# Reading the interface between a minibinder and a plant prolyl isomerase

A lone cysteine lies in the binding site of this target, among nonpolar side chains, serines and several positive charges. The protein is a peptidyl-prolyl cis-trans isomerase from flowering plants (Mesangiospermae), and its partner is a helical minibinder of 78 residues. All structures and effects on binding described here are inferred by computation, not measured.

Target sequence: MSSRDQVKASHILIKHQGSRRKASWKDPEGKVIMTTTREAAAEQLKSIREDILSGKANFEDVATRVSDCSSAKRGGDLGPFGRGQMQKPFEEATYALKVGDISEIVDTDSGVHIIKRTA

Starting binder: SLREVLFEVLRLAADPVGDREVREAARYMERLIRAGRLSLEEIIREVFKKYNMAFALDEETVRAFKRELERALREAAQ

This is the structural model for those sequences.
Amino acid sequence: MSSRDQVKASHILIKHQGSRRKASWKDPEGKVIMTTTREAAAEQLKSIREDILSGKANFEDVATRVSDCSSAKRGGDLGPFGRGQMQKPFEEATYALKVGDISEIVDTDSGVHIIKRTA
Amino acid sequence: SLREVLFEVLRLAADPVGDREVREAARYMERLIRAGRLSLEEIIREVFKKYNMAFALDEETVRAFKRELERALREAAQ
Repeated sequence: MSSRDQVKASHILIKHQGSRRKASWKDPEGKVIMTTTREAAAEQLKSIREDILSGKANFEDVATRVSDCSSAKRGGDLGPFGRGQMQKPFEEATYALKVGDISEIVDTDSGVHIIKRTA
Repeated sequence: SLREVLFEVLRLAADPVGDREVREAARYMERLIRAGRLSLEEIIREVFKKYNMAFALDEETVRAFKRELERALREAAQ
């Protein structure tokens, strides 16, 4: 995969009972994660998405507070990546976005995400 | 096995990285550990840079990951 096929994205991840690893840097023992259903995680993220799209919240600020991914410390920024590197549903959703757009809820083995394509 | 331990610990840092990429990262990390030329922190930074986990490179996150990895390695050695 050449560097010309790379994208850049940020995301907000909420883990739940079905996540492939039920712990995160902010919940290292998984106490909250293990009591969160997939449906509850998706509803929380849908509400976050609505707040961001309406201008009531900033994507990067919410990512910092809420995201279960290590990228939370960078406002959700994952940096550049190419095909074959991320989980398939995440990759497909990111490549389908126009630069600047925010995805619908994306379900992966890691949890539920919203993705902002930045390049 | 060491590789399986490394795979599981790397998955904590590696959201949303695919399992195939994390397995490659675990193989590389194992090789660096067995070579004995780098500190554990240096190894973590090399792996994170090579396998598209650069988002985890801040000092606090690397330190926390090092602690998790050390714990996992001790448990595996029991």

Each step makes one or two replacements in the parent sequence, meaning the best design so far.

## The binder loops facing target M86 and R74

What does V17→T do in the loop after the binder's first helix? It gives a poorer predicted binder. V17 rests against target M86 while its backbone hydrogen-bonds to target R20, whereas threonine only grazes them, and binder D15 loses its salt bridge to R20. Threonine is similar in size to valine, so its hydroxyl may be a worse match for the nonpolar methionine.

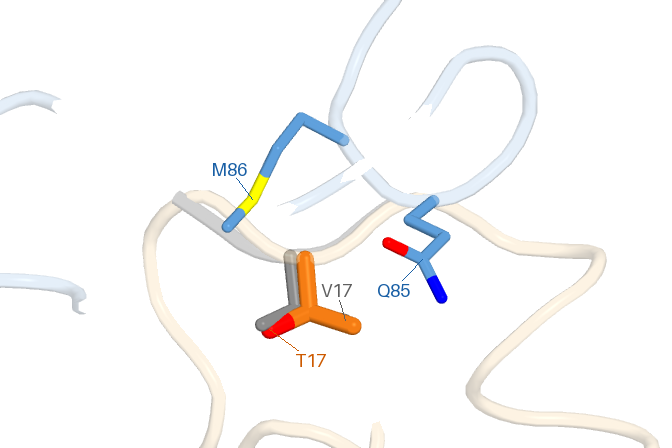
V17→T beside target Q85 and M86, with the old side chain gray, the new one orange and target residues blue. The close-ups each come from a single predicted structure, whose polar contacts are dashed; the text goes by what most predictions agree on, which may be fewer bonds.

How does V17→K fare together with F55→L, in the loop after helix 3? The pair makes a far poorer predicted binder. In the parent sequence, F55 lies against target C69, S70, S71, R74 and L78. The variant cannot be placed reliably on the target, so there are no new contacts to read, and the blame cannot be divided.

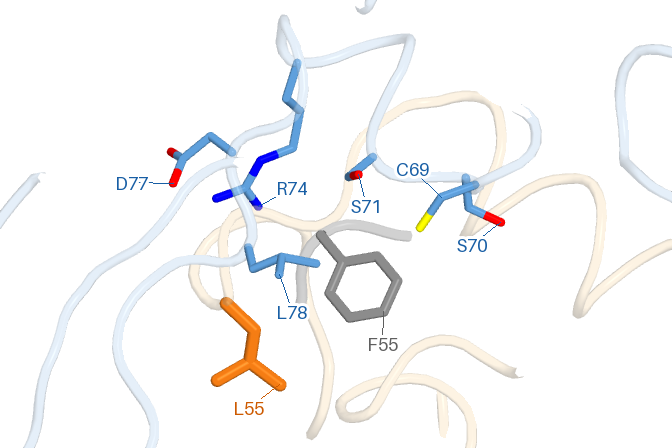
F55→L, with the variant laid onto the earlier design's pose, near target C69, S70, S71, R74, D77 and L78.

What about A54→Q, in that same loop? This variant is a better predicted binder and becomes the parent sequence. The backbone hydrogen bond to target R74 remains, and the longer, polar side chain adds one to the backbone of target L78. That reach plausibly explains the gain, even though binder N52 gives up its hydrogen bond to target Q85.

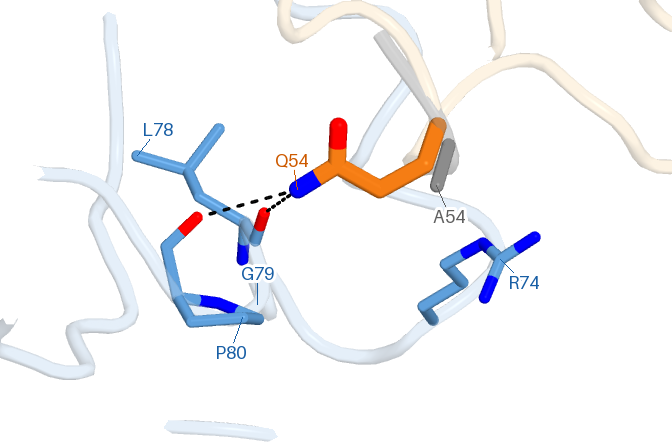
A54→Q near target R74, L78, G79 and P80.

What follows from changing both loops with D15→H and L57→I? The result is a much poorer predicted binder. Histidine still touches target L13 and S110, but it offers target K15 a hydrogen bond where aspartate forms a salt bridge. The backbones of binder A14 and V17 also let go of target R20. Losing a negative charge beside these basic residues is a likely cost, although position 57, with no lasting target contact in either form, may contribute.

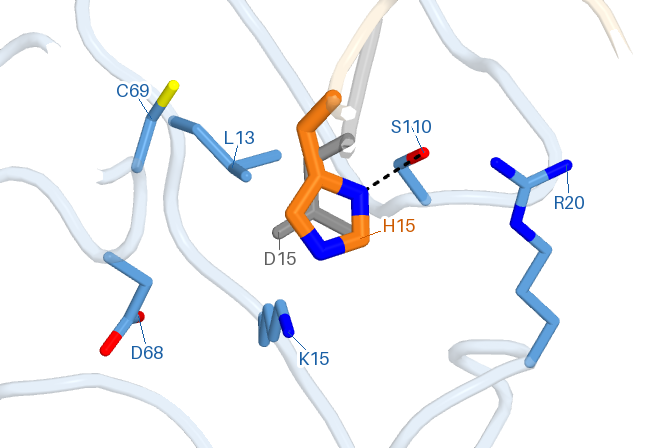
D15→H among target L13, K15, R20, D68, C69 and S110.

And if position 57 changes alone, by L57→H? That design is a far poorer predicted binder. Neither side chain holds a consistent contact with the target, and the visible loss is elsewhere, between binder V17 and target M86. The contacts explain little, but leucine may support the binder's own loop shape.

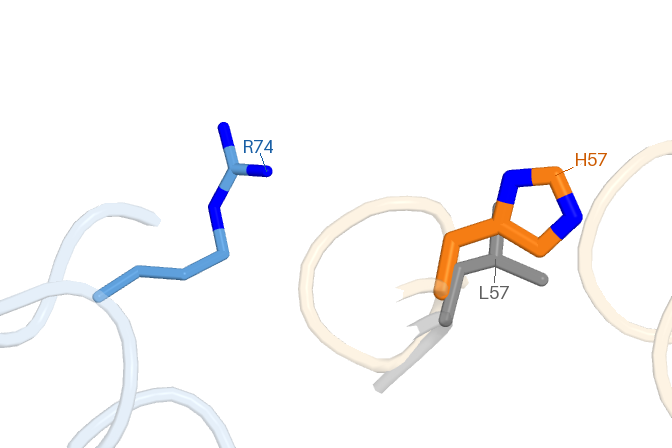
L57→H with target R74.

How does the first loop respond to P16→I? The replacement yields a much poorer predicted binder. P16 nestles among target H11, L78, M86 and F90, with a backbone hydrogen bond to the backbone of Q87. Isoleucine keeps all of this except H11, but its binder neighbors D15 and V17 lose their packing against target S110 and M86, respectively. Proline's ring restricts the backbone, so it probably positions those neighbors while filling the pocket.

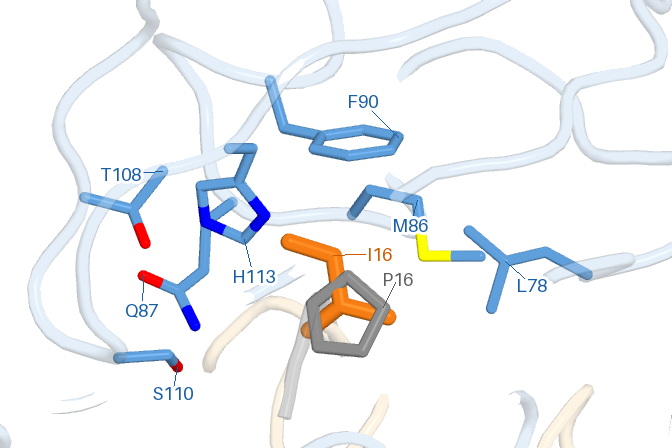
P16→I among target L78, M86, Q87, F90, T108, S110 and H113.

## Helix 1 and the loops around target L78

Does one extra carbon matter in binder helix 1, as in V9→I? It does, making a poorer predicted binder. Neither residue engages the target steadily, and binder N52 even regains its hydrogen bond to target Q85, so the contacts do not account for the decline.

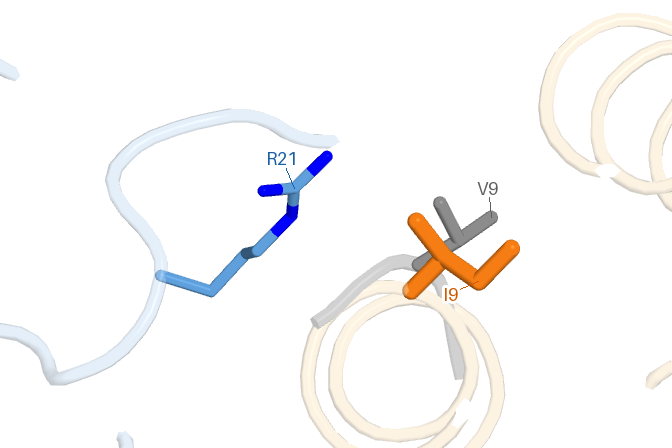
V9→I with target R21.

What does F55→L do by itself? It makes a far poorer predicted binder. Phenylalanine covers the target surface formed by C69, S70, S71, R74 and L78, while leucine merely brushes S70 and R74. Being nonpolar is apparently not enough here. A broad, flat ring seems better able to span this patch and lie along the arginine.

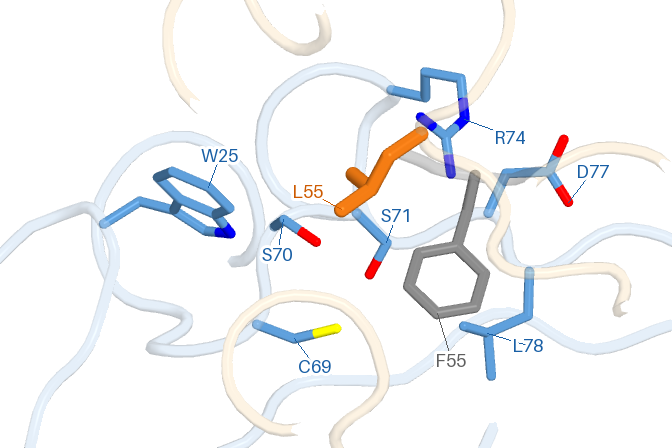
F55→L near target W25, C69, S70, S71, R74, D77 and L78.

What happens when V17→P puts a second proline after binder P16? The outcome is a much poorer predicted binder. No dependable complex emerges to compare with valine's contacts at target R20 and M86. Proline lacks a backbone NH and allows few backbone angles, so it may distort the loop at this position.

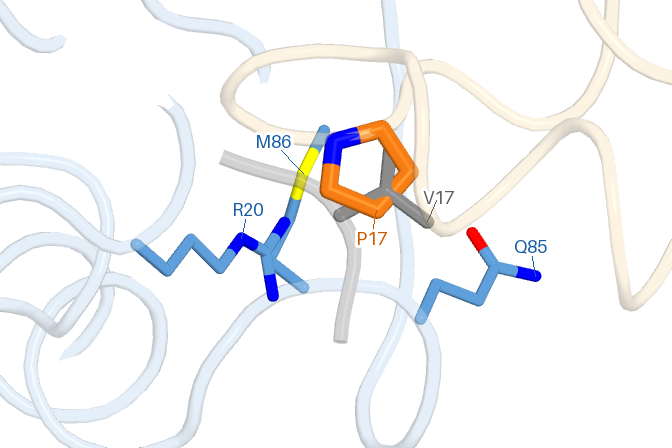
V17→P near target R20, Q85 and M86.

How do P16→L and F55→Q work in combination? Together they give a far poorer predicted binder. Leucine stays against target H11, L78 and F90 and keeps the backbone bond with Q87, but loses M86. Q55 hydrogen-bonds to target R74 and the L78 backbone, yet of the ring's packing partners it retains only L78. The new polar contacts do not appear to repay the lost fit, and either replacement could be responsible.

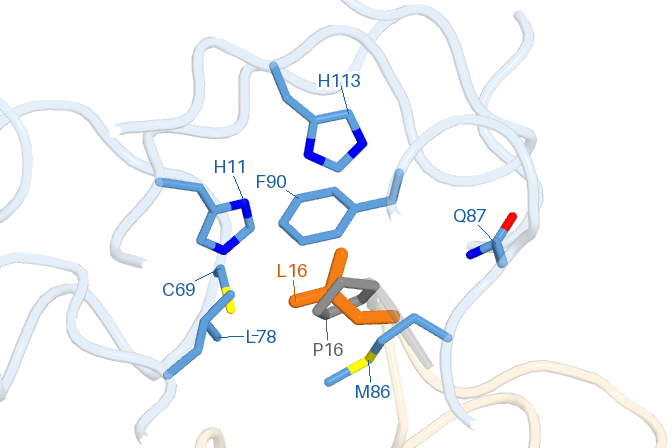
P16→L among target H11, C69, L78, M86, Q87, F90 and H113.

What if Q54→A restores the original alanine while F55→Y adds a hydroxyl to the ring? This is a better predicted binder, and both replacements pass into the parent sequence. Position 54 gives up its hydrogen bonds to target R74 and L78, while tyrosine covers the same target residues as phenylalanine.

The variant differs from the starting binder only by Y55, so its advantage over that design belongs to tyrosine. The hydroxyl may suit the polar surroundings of target S70 and S71, though no new hydrogen bond shows this. Whether Q54 would help alongside Y55 is untested.

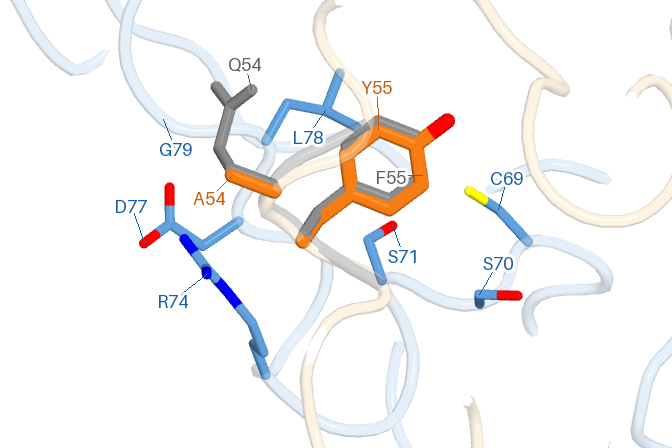
F55→Y and Q54→A near target C69, S70, S71, R74, D77, L78 and G79.

Where does E21→N in helix 2, paired with Y55→G, leave the design? It becomes a much poorer predicted binder. N21 sits more closely against target Q85 than glutamate does, but glycine has no side chain and only skims the patch that tyrosine covers. The missing ring and a looser backbone are the likelier causes, although the two replacements are not separated.

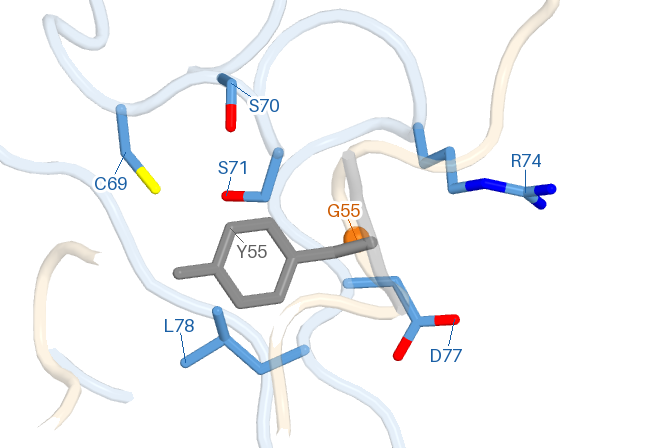
Y55→G near target C69, S70, S71, R74, D77 and L78.

What comes of A56→M, next to the binder's tyrosine? It produces a better predicted binder, so M56 joins the parent sequence. Like alanine, methionine makes only glancing contact with target S70, which leaves the gain unexplained locally. Farther off, target R20 gains a backbone hydrogen bond from binder R11, packing from L12 and a salt bridge with D15, while losing its bond to A14. The larger side chain may subtly alter how the binder sits.

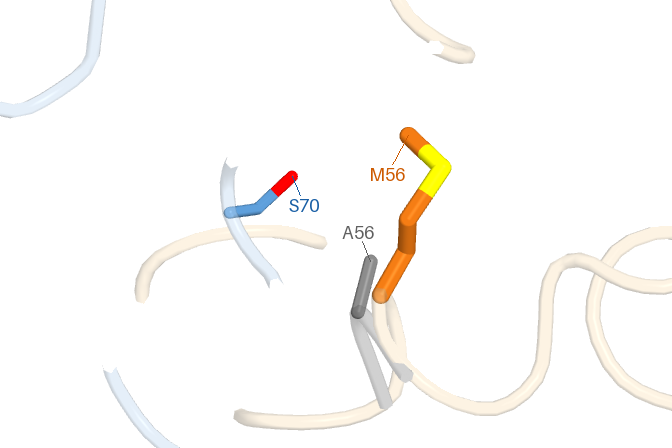
A56→M beside target S70.

How do G18→A and Y55→M, one in each loop, compare with this parent sequence? They make a far poorer predicted binder. A18 keeps the backbone hydrogen bond with target Q85 and adds contact with M86. M55 reaches target R74 and L78 but leaves C69 and S71 uncovered, and binder D58 loses its salt bridge to target K73. This fits a preference for a ring at 55, though losing glycine's flexibility could also matter.

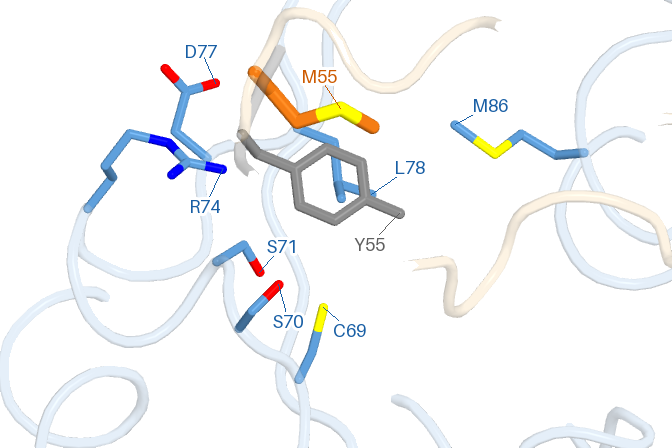
Y55→M near target C69, S70, S71, R74, D77, L78 and M86.

## Binder helices 3 and 4

What is the effect of shortening an acidic side chain in helix 4 with E68→D? The variant is about as good a predicted binder as the parent sequence, which stays in place. Aspartate forms a salt bridge with target R21, which glutamate hardly contacts. An exposed ion pair often gains little over contact with water, and that may be the case here.

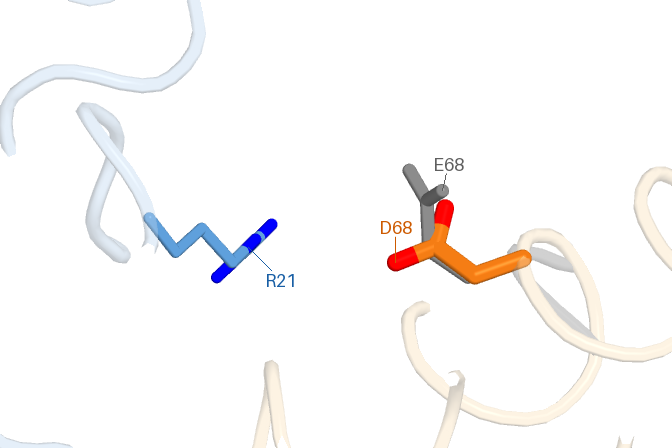
E68→D beside target R21.

Does exchanging one positive residue for another, K49→R in helix 3, change anything? It gives a comparable predicted binder and is not kept. Neither side chain settles against the target, and the loss of packing between binder L12 and target R20 carries no evident cost.

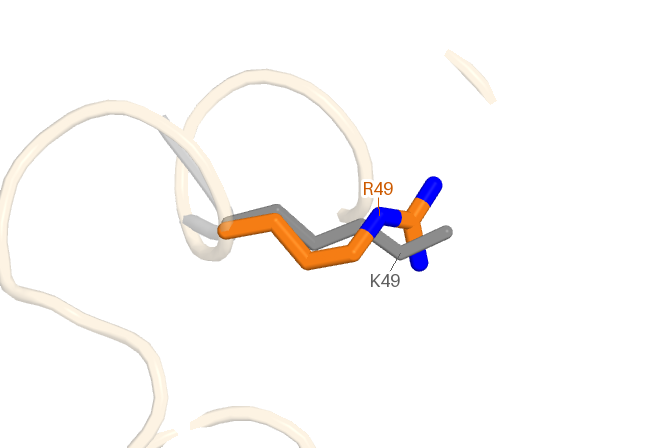
K49→R, with no target residue close enough to be drawn.

And what of K49→R and E68→D together? The combination is neither a clearly better nor a clearly poorer predicted binder, so the parent sequence stands. D68 again pairs with target R21 and R49 still has no regular partner on the target, with no sign that they reinforce each other.

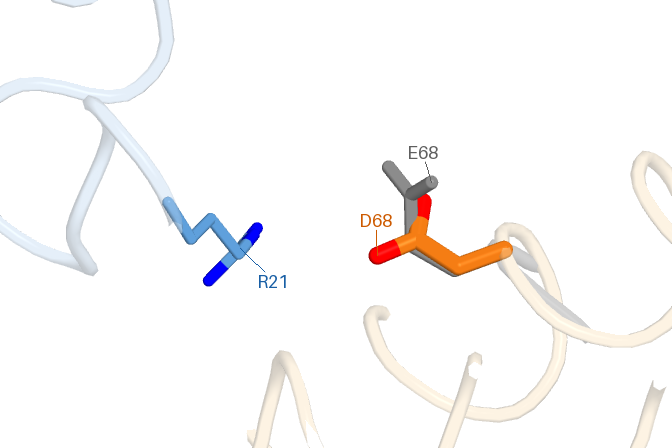
E68→D in the double replacement, beside target R21.

## The interface as a whole

The best design overall carries F55→Y and A56→M. It is a far better predicted binder than the starting sequence, and its interface is modelled with confidence.

Its sequence is: SLREVLFEVLRLAADPVGDREVREAARYMERLIRAGRLSLEEIIREVFKKYNMAYMLDEETVRAFKRELERALREAAQ

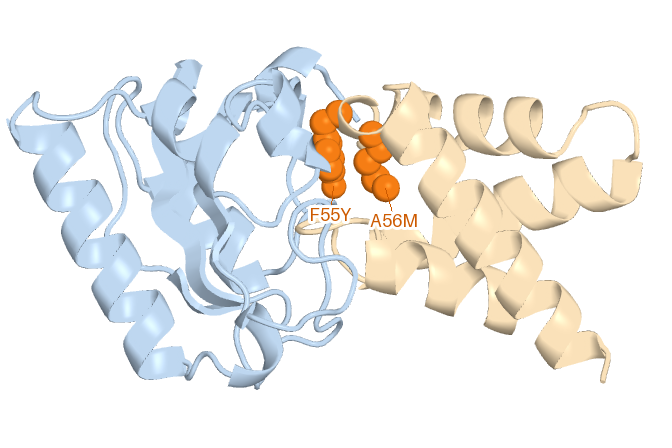
The whole final complex, with the target pale blue, the binder pale orange and the side chains that differ from the start as orange spheres.

The predictions favor a binder that holds this target with two loops. In the first, they favor an acidic D15 beside target K15 and R20, proline at 16 in the pocket of target H11, L78, M86 and F90, and a compact, nonpolar valine at 17. Binder G18 adds a backbone bond with target Q85. The evidence is firmest for P16 and V17, since positions 15 and 18 change only in pairs.

In the second loop, they favor an aromatic ring at 55 against target C69, S71, R74 and L78, with tyrosine ahead of phenylalanine. Methionine at 56 and leucine at 57 are preferred despite little direct contact, and glutamine at 54 helps in the presence of F55.

The predictions argue against giving up the ring at 55, replacing P16, or putting threonine or proline at 17. They also caution against treating binder residues such as V9 and L57 as free to change because they lack steady target contacts, or expecting much from an added salt bridge to target R21.